Client: Which surface of the target, a DUF3892 domain-containing protein from Pedobacter, does my nanobody cover?

Target: MAFEVQIMCVNKTTKPDPHKRISSIGGEHKGKKWHISVETAIRGIEAGHWEFYTLVNDQKRYVEIAVSTQGNKYLATSDSADTLDLIGLENCTVHD

Starting nanobody: EVQLVESGGGLVQAGGSLRLSCVASGITFDQNPMAWYRQPPGNERDWVATIWLESTKYADSVKGRFTVSRDNAKNTLYLQMNSLEPEDTATYYCWDLIYFIWGQGTLVTVSS

Co-folded model of the target and the binder:
Amino acid sequence: MAFEVQIMCVNKTTKPDPHKRISSIGGEHKGKKWHISVETAIRGIEAGHWEFYTLVNDQKRYVEIAVSTQGNKYLATSDSADTLDLIGLENCTVHD
Amino acid sequence: EVQLVESGGGLVQAGGSLRLSCVASGITFDQNPMAWYRQPPGNERDWVATIWLESTKYADSVKGRFTVSRDNAKNTLYLQMNSLEPEDTATYYCWDLIYFIWGQGTLVTVSS
């Protein structure tokens, strides 16, 4: 049984590979801010603890784990490997 | 090194209460989903409760009697157990569900 969670922000890299462009994801869940690395997110999705989504035009777009042709895991909003919904989010505000 | 240490177990009569603690060291667990599991004598481990941030989930067998919570300042996870029954007798384990790390457990024995 997974927590259903909206991603509201991402942090990005300068890497040219779009599958490596996102370094972390974050948001607010029931009034609590959260921020985790993509690696932690992938671990939790694979273990069945999180189900992430984005909102586009008030519609949920669920996040899935995709694998690049080089074997690297990354976050996408569908099996068609579309990352545009995630890349378009605001940068996360990270505070120590 | 990451370490989880459970405490607070003991012998209690049916109908009684106990509070278990799980202290984490080597990581800050406030961003990870954390869980309590229990292993009754001679049986497999059963899921009890999960918490992430302030959101919680419970097994049907403990819903309404057990409450999971945490104190981020103390890096500590709690399990408040009320209205204990002999069937609650088990070793209770705290788990970090991202790193799959658990402690040595704390024994709870509920007598009639």

Consultant: It covers an aromatic patch formed by the target's F3, H29, W34, H49 and W50, and a helix bearing T40, R43 and A47. Binder W52, in CDR2, lies on the patch, while CDR3 meets the helix. Numbering runs sequentially along each chain. All structures and binding outcomes here are computed, and none is backed by experiment.

Client: Call the best design so far the parent sequence. If P33→D and W52→I were the only differences from it, would binding stay the same?

Consultant: No, it is predicted to fall sharply, with no reliable pose. Binder P33 rests against the target's H49 and W50, and W52 spans its F3, V5, H29, W34 and W50. Burying a charge and removing a broad ring could each be responsible.

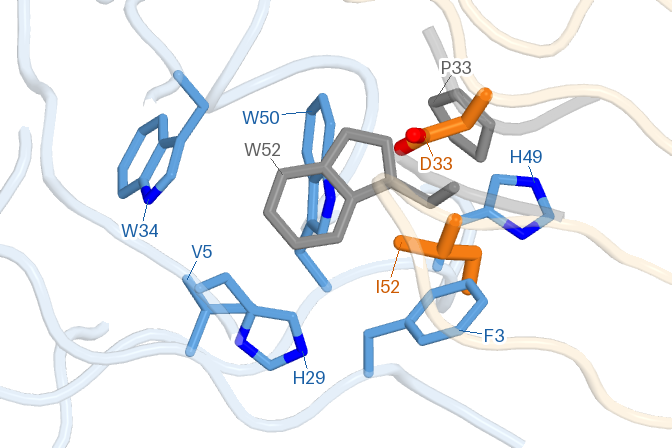
W52→I and P33→D laid onto the parent's pose near target F3, W34 and W50, with old side chains gray, new ones orange and target residues blue. Throughout, dashed lines are the polar contacts of just the one model drawn; the text follows the consensus of the predictions, so the two can differ.

Client: Does the nanobody bind better with I51→M, S55→R and L97→Q?

Consultant: No, it is predicted to be far worse, and no trustworthy pose emerges. Binder I51 only grazes target F3, S55 touches F3 and hydrogen-bonds to H29, and L97 leans on H49. Arginine may crowd the serine's site, but the mutations are inseparable here.

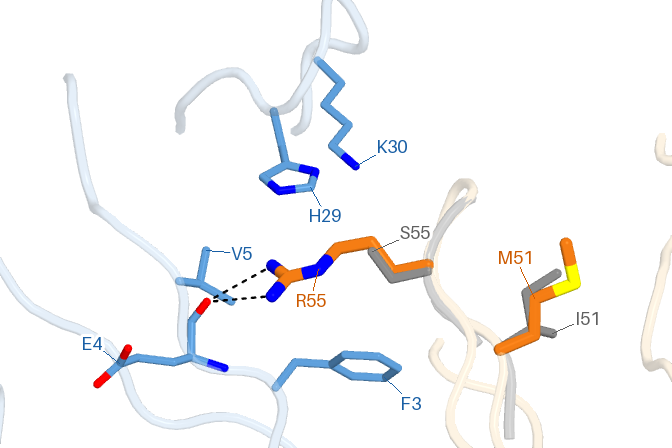
S55→R and I51→M near target F3, H29 and K30.

Client: Suppose the parent sequence acquires L53→E. Which way does binding move?

Consultant: Steeply downward, by prediction, leaving no dependable pose. Binder L53 lies against the target's K32 and W34. Glutamate might seem a good partner for lysine, but the site apparently prefers a nonpolar group against the lysine's carbon chain and the tryptophan ring.

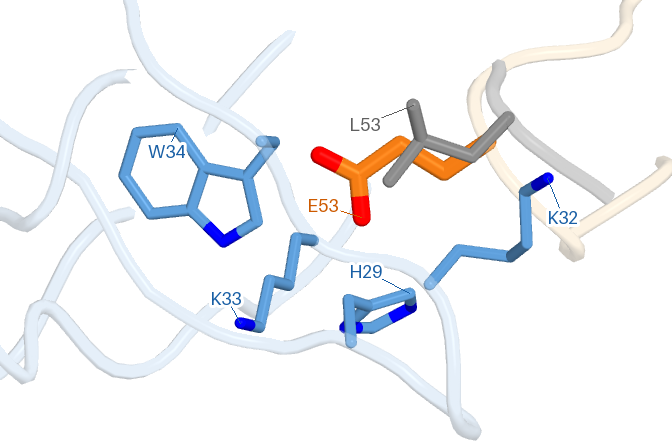
L53→E laid onto the parent's pose beside target K32 and W34.

Client: Is the variant with E54→L, L97→D and Y99→D a stronger binder or a weaker one?

Consultant: A much weaker one in the model, which cannot place it with confidence. In the parent, binder E54 brushes target K32, L97 touches H49, and Y99 has no lasting contact. Trading leucine for a charge may hurt, though these sparse contacts don't settle the cause.

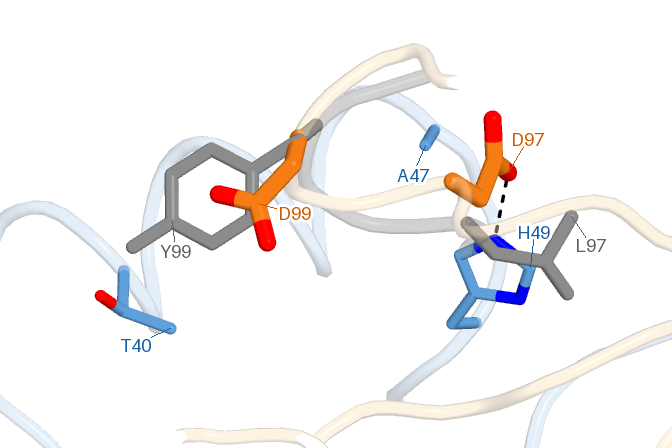
L97→D and Y99→D near target T40, A47 and H49.

Client: Would N32→Y, P33→V and L53→R disrupt binding?

Consultant: Yes, severe disruption is predicted, without a credible pose. Binder N32 hardly reaches target T40, but P33 and L53 both meet aromatic rings. Arginine at 53 would bring positive charge beside target K32, a plausible liability, though any of the three could contribute.

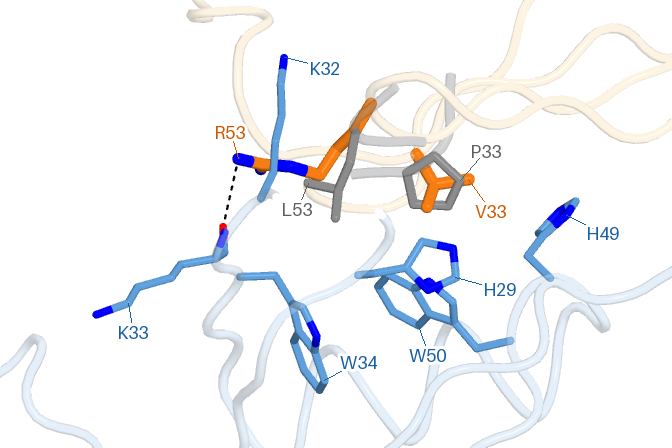
L53→R and P33→V near target K32, W34, H49 and W50.

Client: With P33→L as the only difference, would binding hold steady?

Consultant: No, it is predicted to increase, and this becomes the parent sequence. Leucine keeps the contacts with target H49 and W50 and also reaches F3, probably filling the space between the rings better. Binder Y37 and T50 gain hydrogen bonds to H49, and binder Q31 shifts its backbone partner from target H35 to K33. Binder S55 loses its bond to H29, and L97 leaves H49.

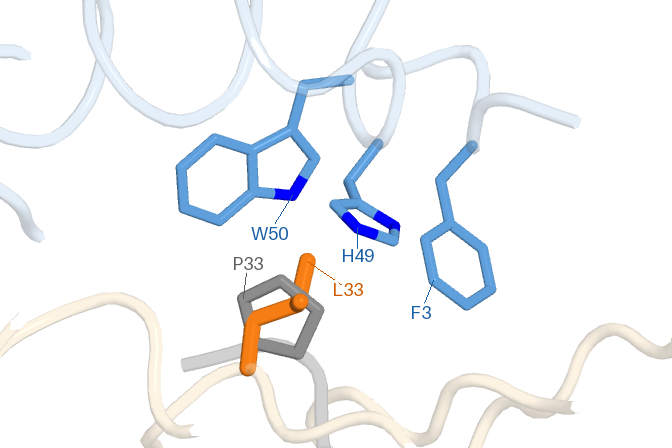
P33→L among target F3, H49 and W50.

Client: Is binding better with Q31→N, L33→Q and S55→T?

Consultant: No, the prediction is far worse. Binder Q33 touches the same rings and even hydrogen-bonds to target H49, but binder T50 loses H49 and L53 loses W34. N31 drops the bond to target K33, while T55 stays on F3. A polar amide may suit the aromatic cluster poorly, although it isn't tested alone.

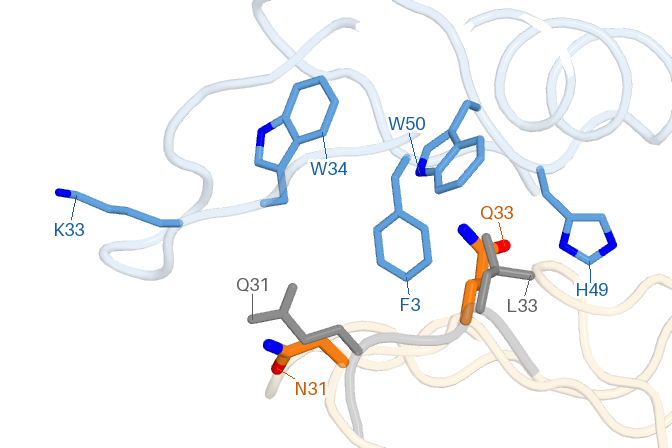
L33→Q and Q31→N near target F3, K33, H49 and W50.

Client: Where would Q31→N with F100→N take binding?

Consultant: Upward, the model suggests, so both are carried forward. Binder N31 gives up the bond to target K33, while N100 settles against target R43, which phenylalanine only skimmed. Binder L97 gains a backbone hydrogen bond to R43 and L53 reaches H29, though K57 leaves target A2. CDR3 may sit better on the helix, but neither mutation can take sole credit.

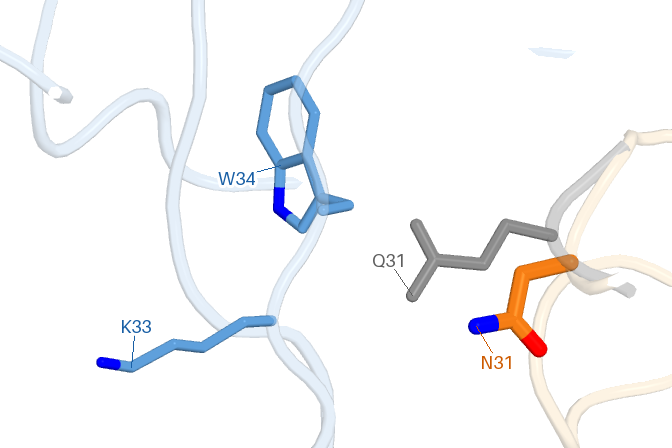
Q31→N near target K33 and W34.

Client: Do S55→T, T56→S and L97→Y make a stronger binder or a weaker one?

Consultant: A far weaker one, as predicted. Binder Y97 hydrogen-bonds to the backbone of target T40, R43 and G44, T55 adds contact with K30, and position 56 still just brushes F3. Yet binder T50 loses its hold on target H49, perhaps displaced by the bulky tyrosine. Extra contacts needn't mean a better fit.

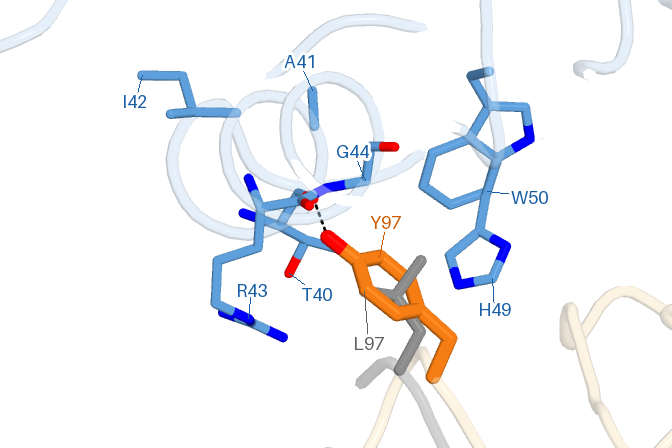
L97→Y beside target T40, R43, G44, H49 and W50.

Client: Would L97→N and Y99→N disrupt binding?

Consultant: No, predicted binding looks undisturbed, and the parent sequence stays. Binder N97 gives up leucine's packing with target T40, G44 and W50, but keeps R43 and hydrogen-bonds to the T40 backbone, possibly an even trade. Binder L53 slips off H29, and position 99 remains out of steady contact.

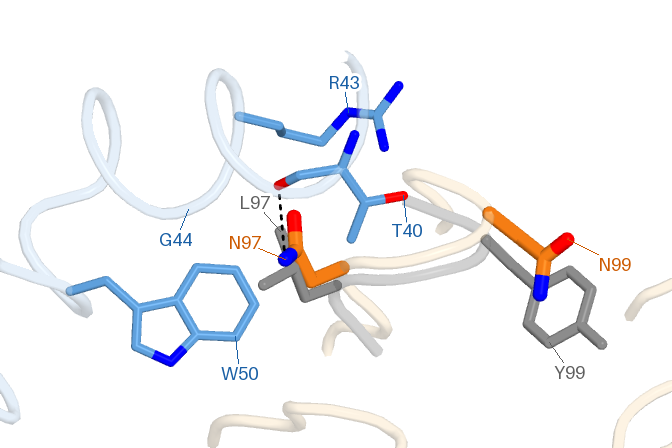
L97→N and Y99→N near target T40, R43, G44 and W50.

Client: If L33→P were the only change, would binding be the same?

Consultant: No, a large decrease is expected. Proline retains only target W50, losing F3 and H49. Binder W52 also loses V5 and H29, and L53 loses K32. New contacts from binder Y37, S55 and L97 don't compensate, which suggests that leucine helps seat CDR2 as well.

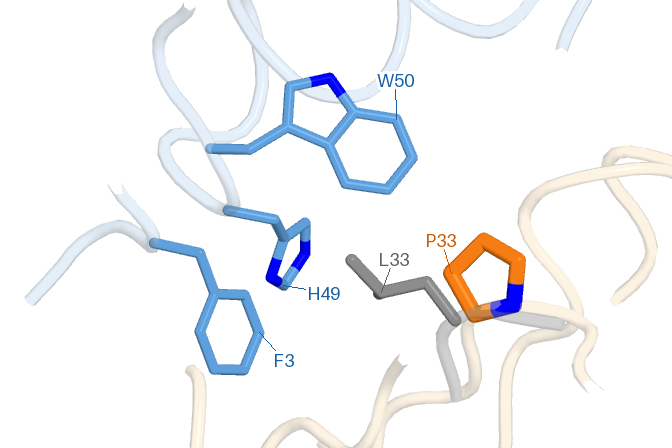
L33→P among target F3, H49 and W50.

Client: Does T56→L give better binding?

Consultant: No, it is modelled as about the same and isn't kept. Either side chain at binder 56 only grazes target F3, so added hydrophobic bulk seems to find nothing to fill.

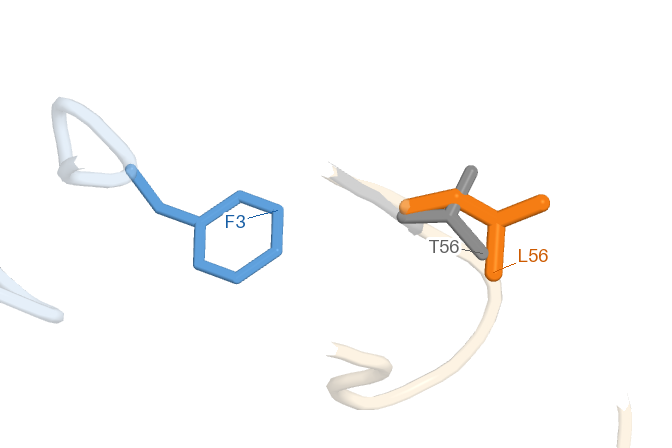
T56→L near target F3.

Client: Imagine the parent gains F29→M, N32→D and N100→D. Which way does binding go?

Consultant: Probably nowhere; the prediction is flat and the parent stands. Binder positions 29 and 32 have no steady contact before or after. D100 adds a salt bridge with target R43, but the cost of stripping water from both charges may cancel the benefit.

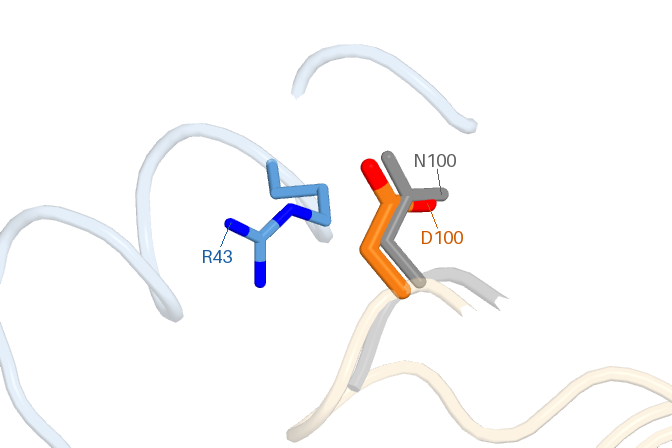
N100→D beside target R43.

Client: Is the variant with S55→V, K57→P and L97→V stronger or weaker?

Consultant: Much weaker in the prediction, with no convincing pose. Binder S55 and K57 both touch target F3, and L97 lies along the helix. Proline could distort the CDR2 backbone, and branched valines may fit badly, but no single cause is isolated.

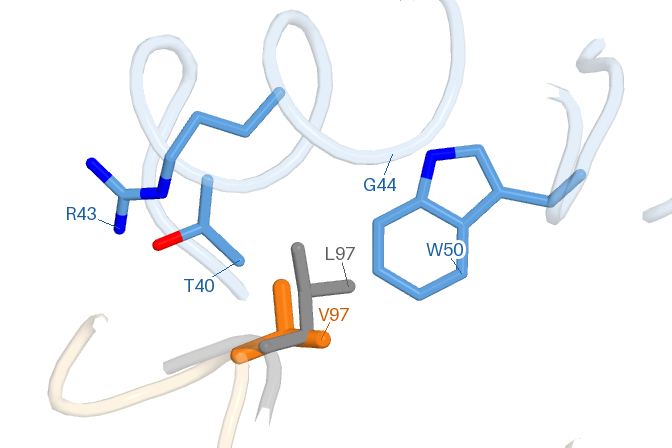
L97→V near target T40, R43, G44 and W50.

Client: Would F29→I, L97→N and I98→A disrupt binding?

Consultant: No, they enhance predicted binding, giving a new parent sequence. Binder N97 again bonds to the target's T40 backbone and to R43. A98 loses isoleucine's backbone bond to R43 and scarcely meets the helix, while I29 makes no steady contact. Binder N31 gains a hydrogen bond to target K32 as E54 loses packing there. N97 brought no gain alongside Y99→N, so its new companions may matter, perhaps by letting the loops settle.

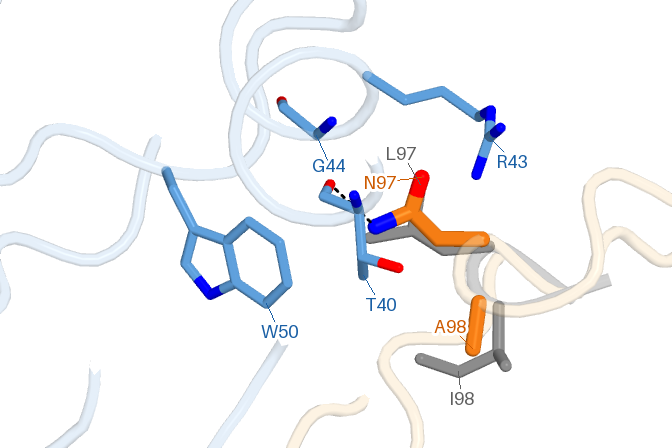
L97→N and I98→A near target T40, R43, G44 and W50.

Client: If T56→M were the only difference, would binding remain the same?

Consultant: Yes, it is predicted to, so threonine stays. Methionine at binder 56 also only skims target F3, consistent with a position at the rim.

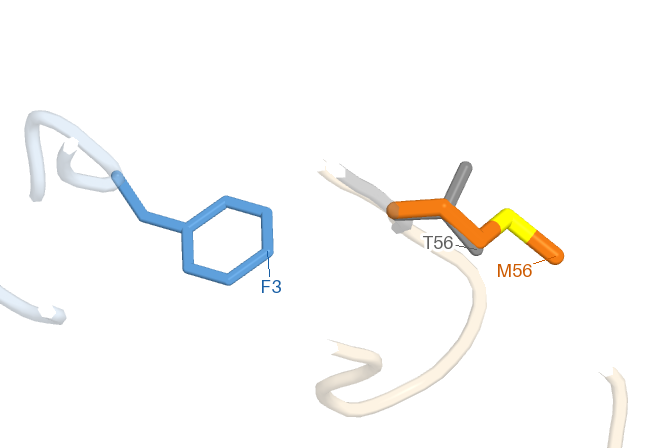
T56→M near target F3.

Client: Which design is best overall?

Consultant: The one carrying F29→I, Q31→N, P33→L, L97→N, I98→A and F100→N. It has a confidently modelled interface and is predicted to bind far better than the start.

Final nanobody: EVQLVESGGGLVQAGGSLRLSCVASGITIDNNLMAWYRQPPGNERDWVATIWLESTKYADSVKGRFTVSRDNAKNTLYLQMNSLEPEDTATYYCWDNAYNIWGQGTLVTVSS

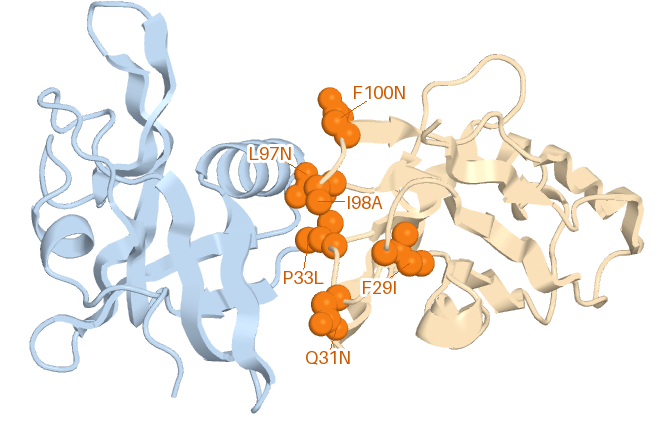
The final complex, with the target pale blue, the binder pale orange and side chains that differ from the start as orange spheres.

Client: What does this target want from a binder?

Consultant: The predictions favor hydrophobic side chains on its aromatic patch. The clearest cases are leucine at binder 33, against target F3, H49 and W50, and leucine at 53, against H29, K32 and W34. Binder W52 covers much of the patch, though it is never changed alone.

Around that core, they favor polar partners: binder Y37 and T50 for target H49, N31 and E54 for K32, and N97 and N100 along the helix at T40 and R43. Larger hydrophobic residues at binder 56 add nothing, and the variant with a salt bridge from 100 does no better.

Avoid proline at binder 33 and glutamate at 53. With less certainty, since they come in combinations, avoid polar residues at 33, arginine at 53, tyrosine at 97, proline at 57 and anything larger than serine at 55.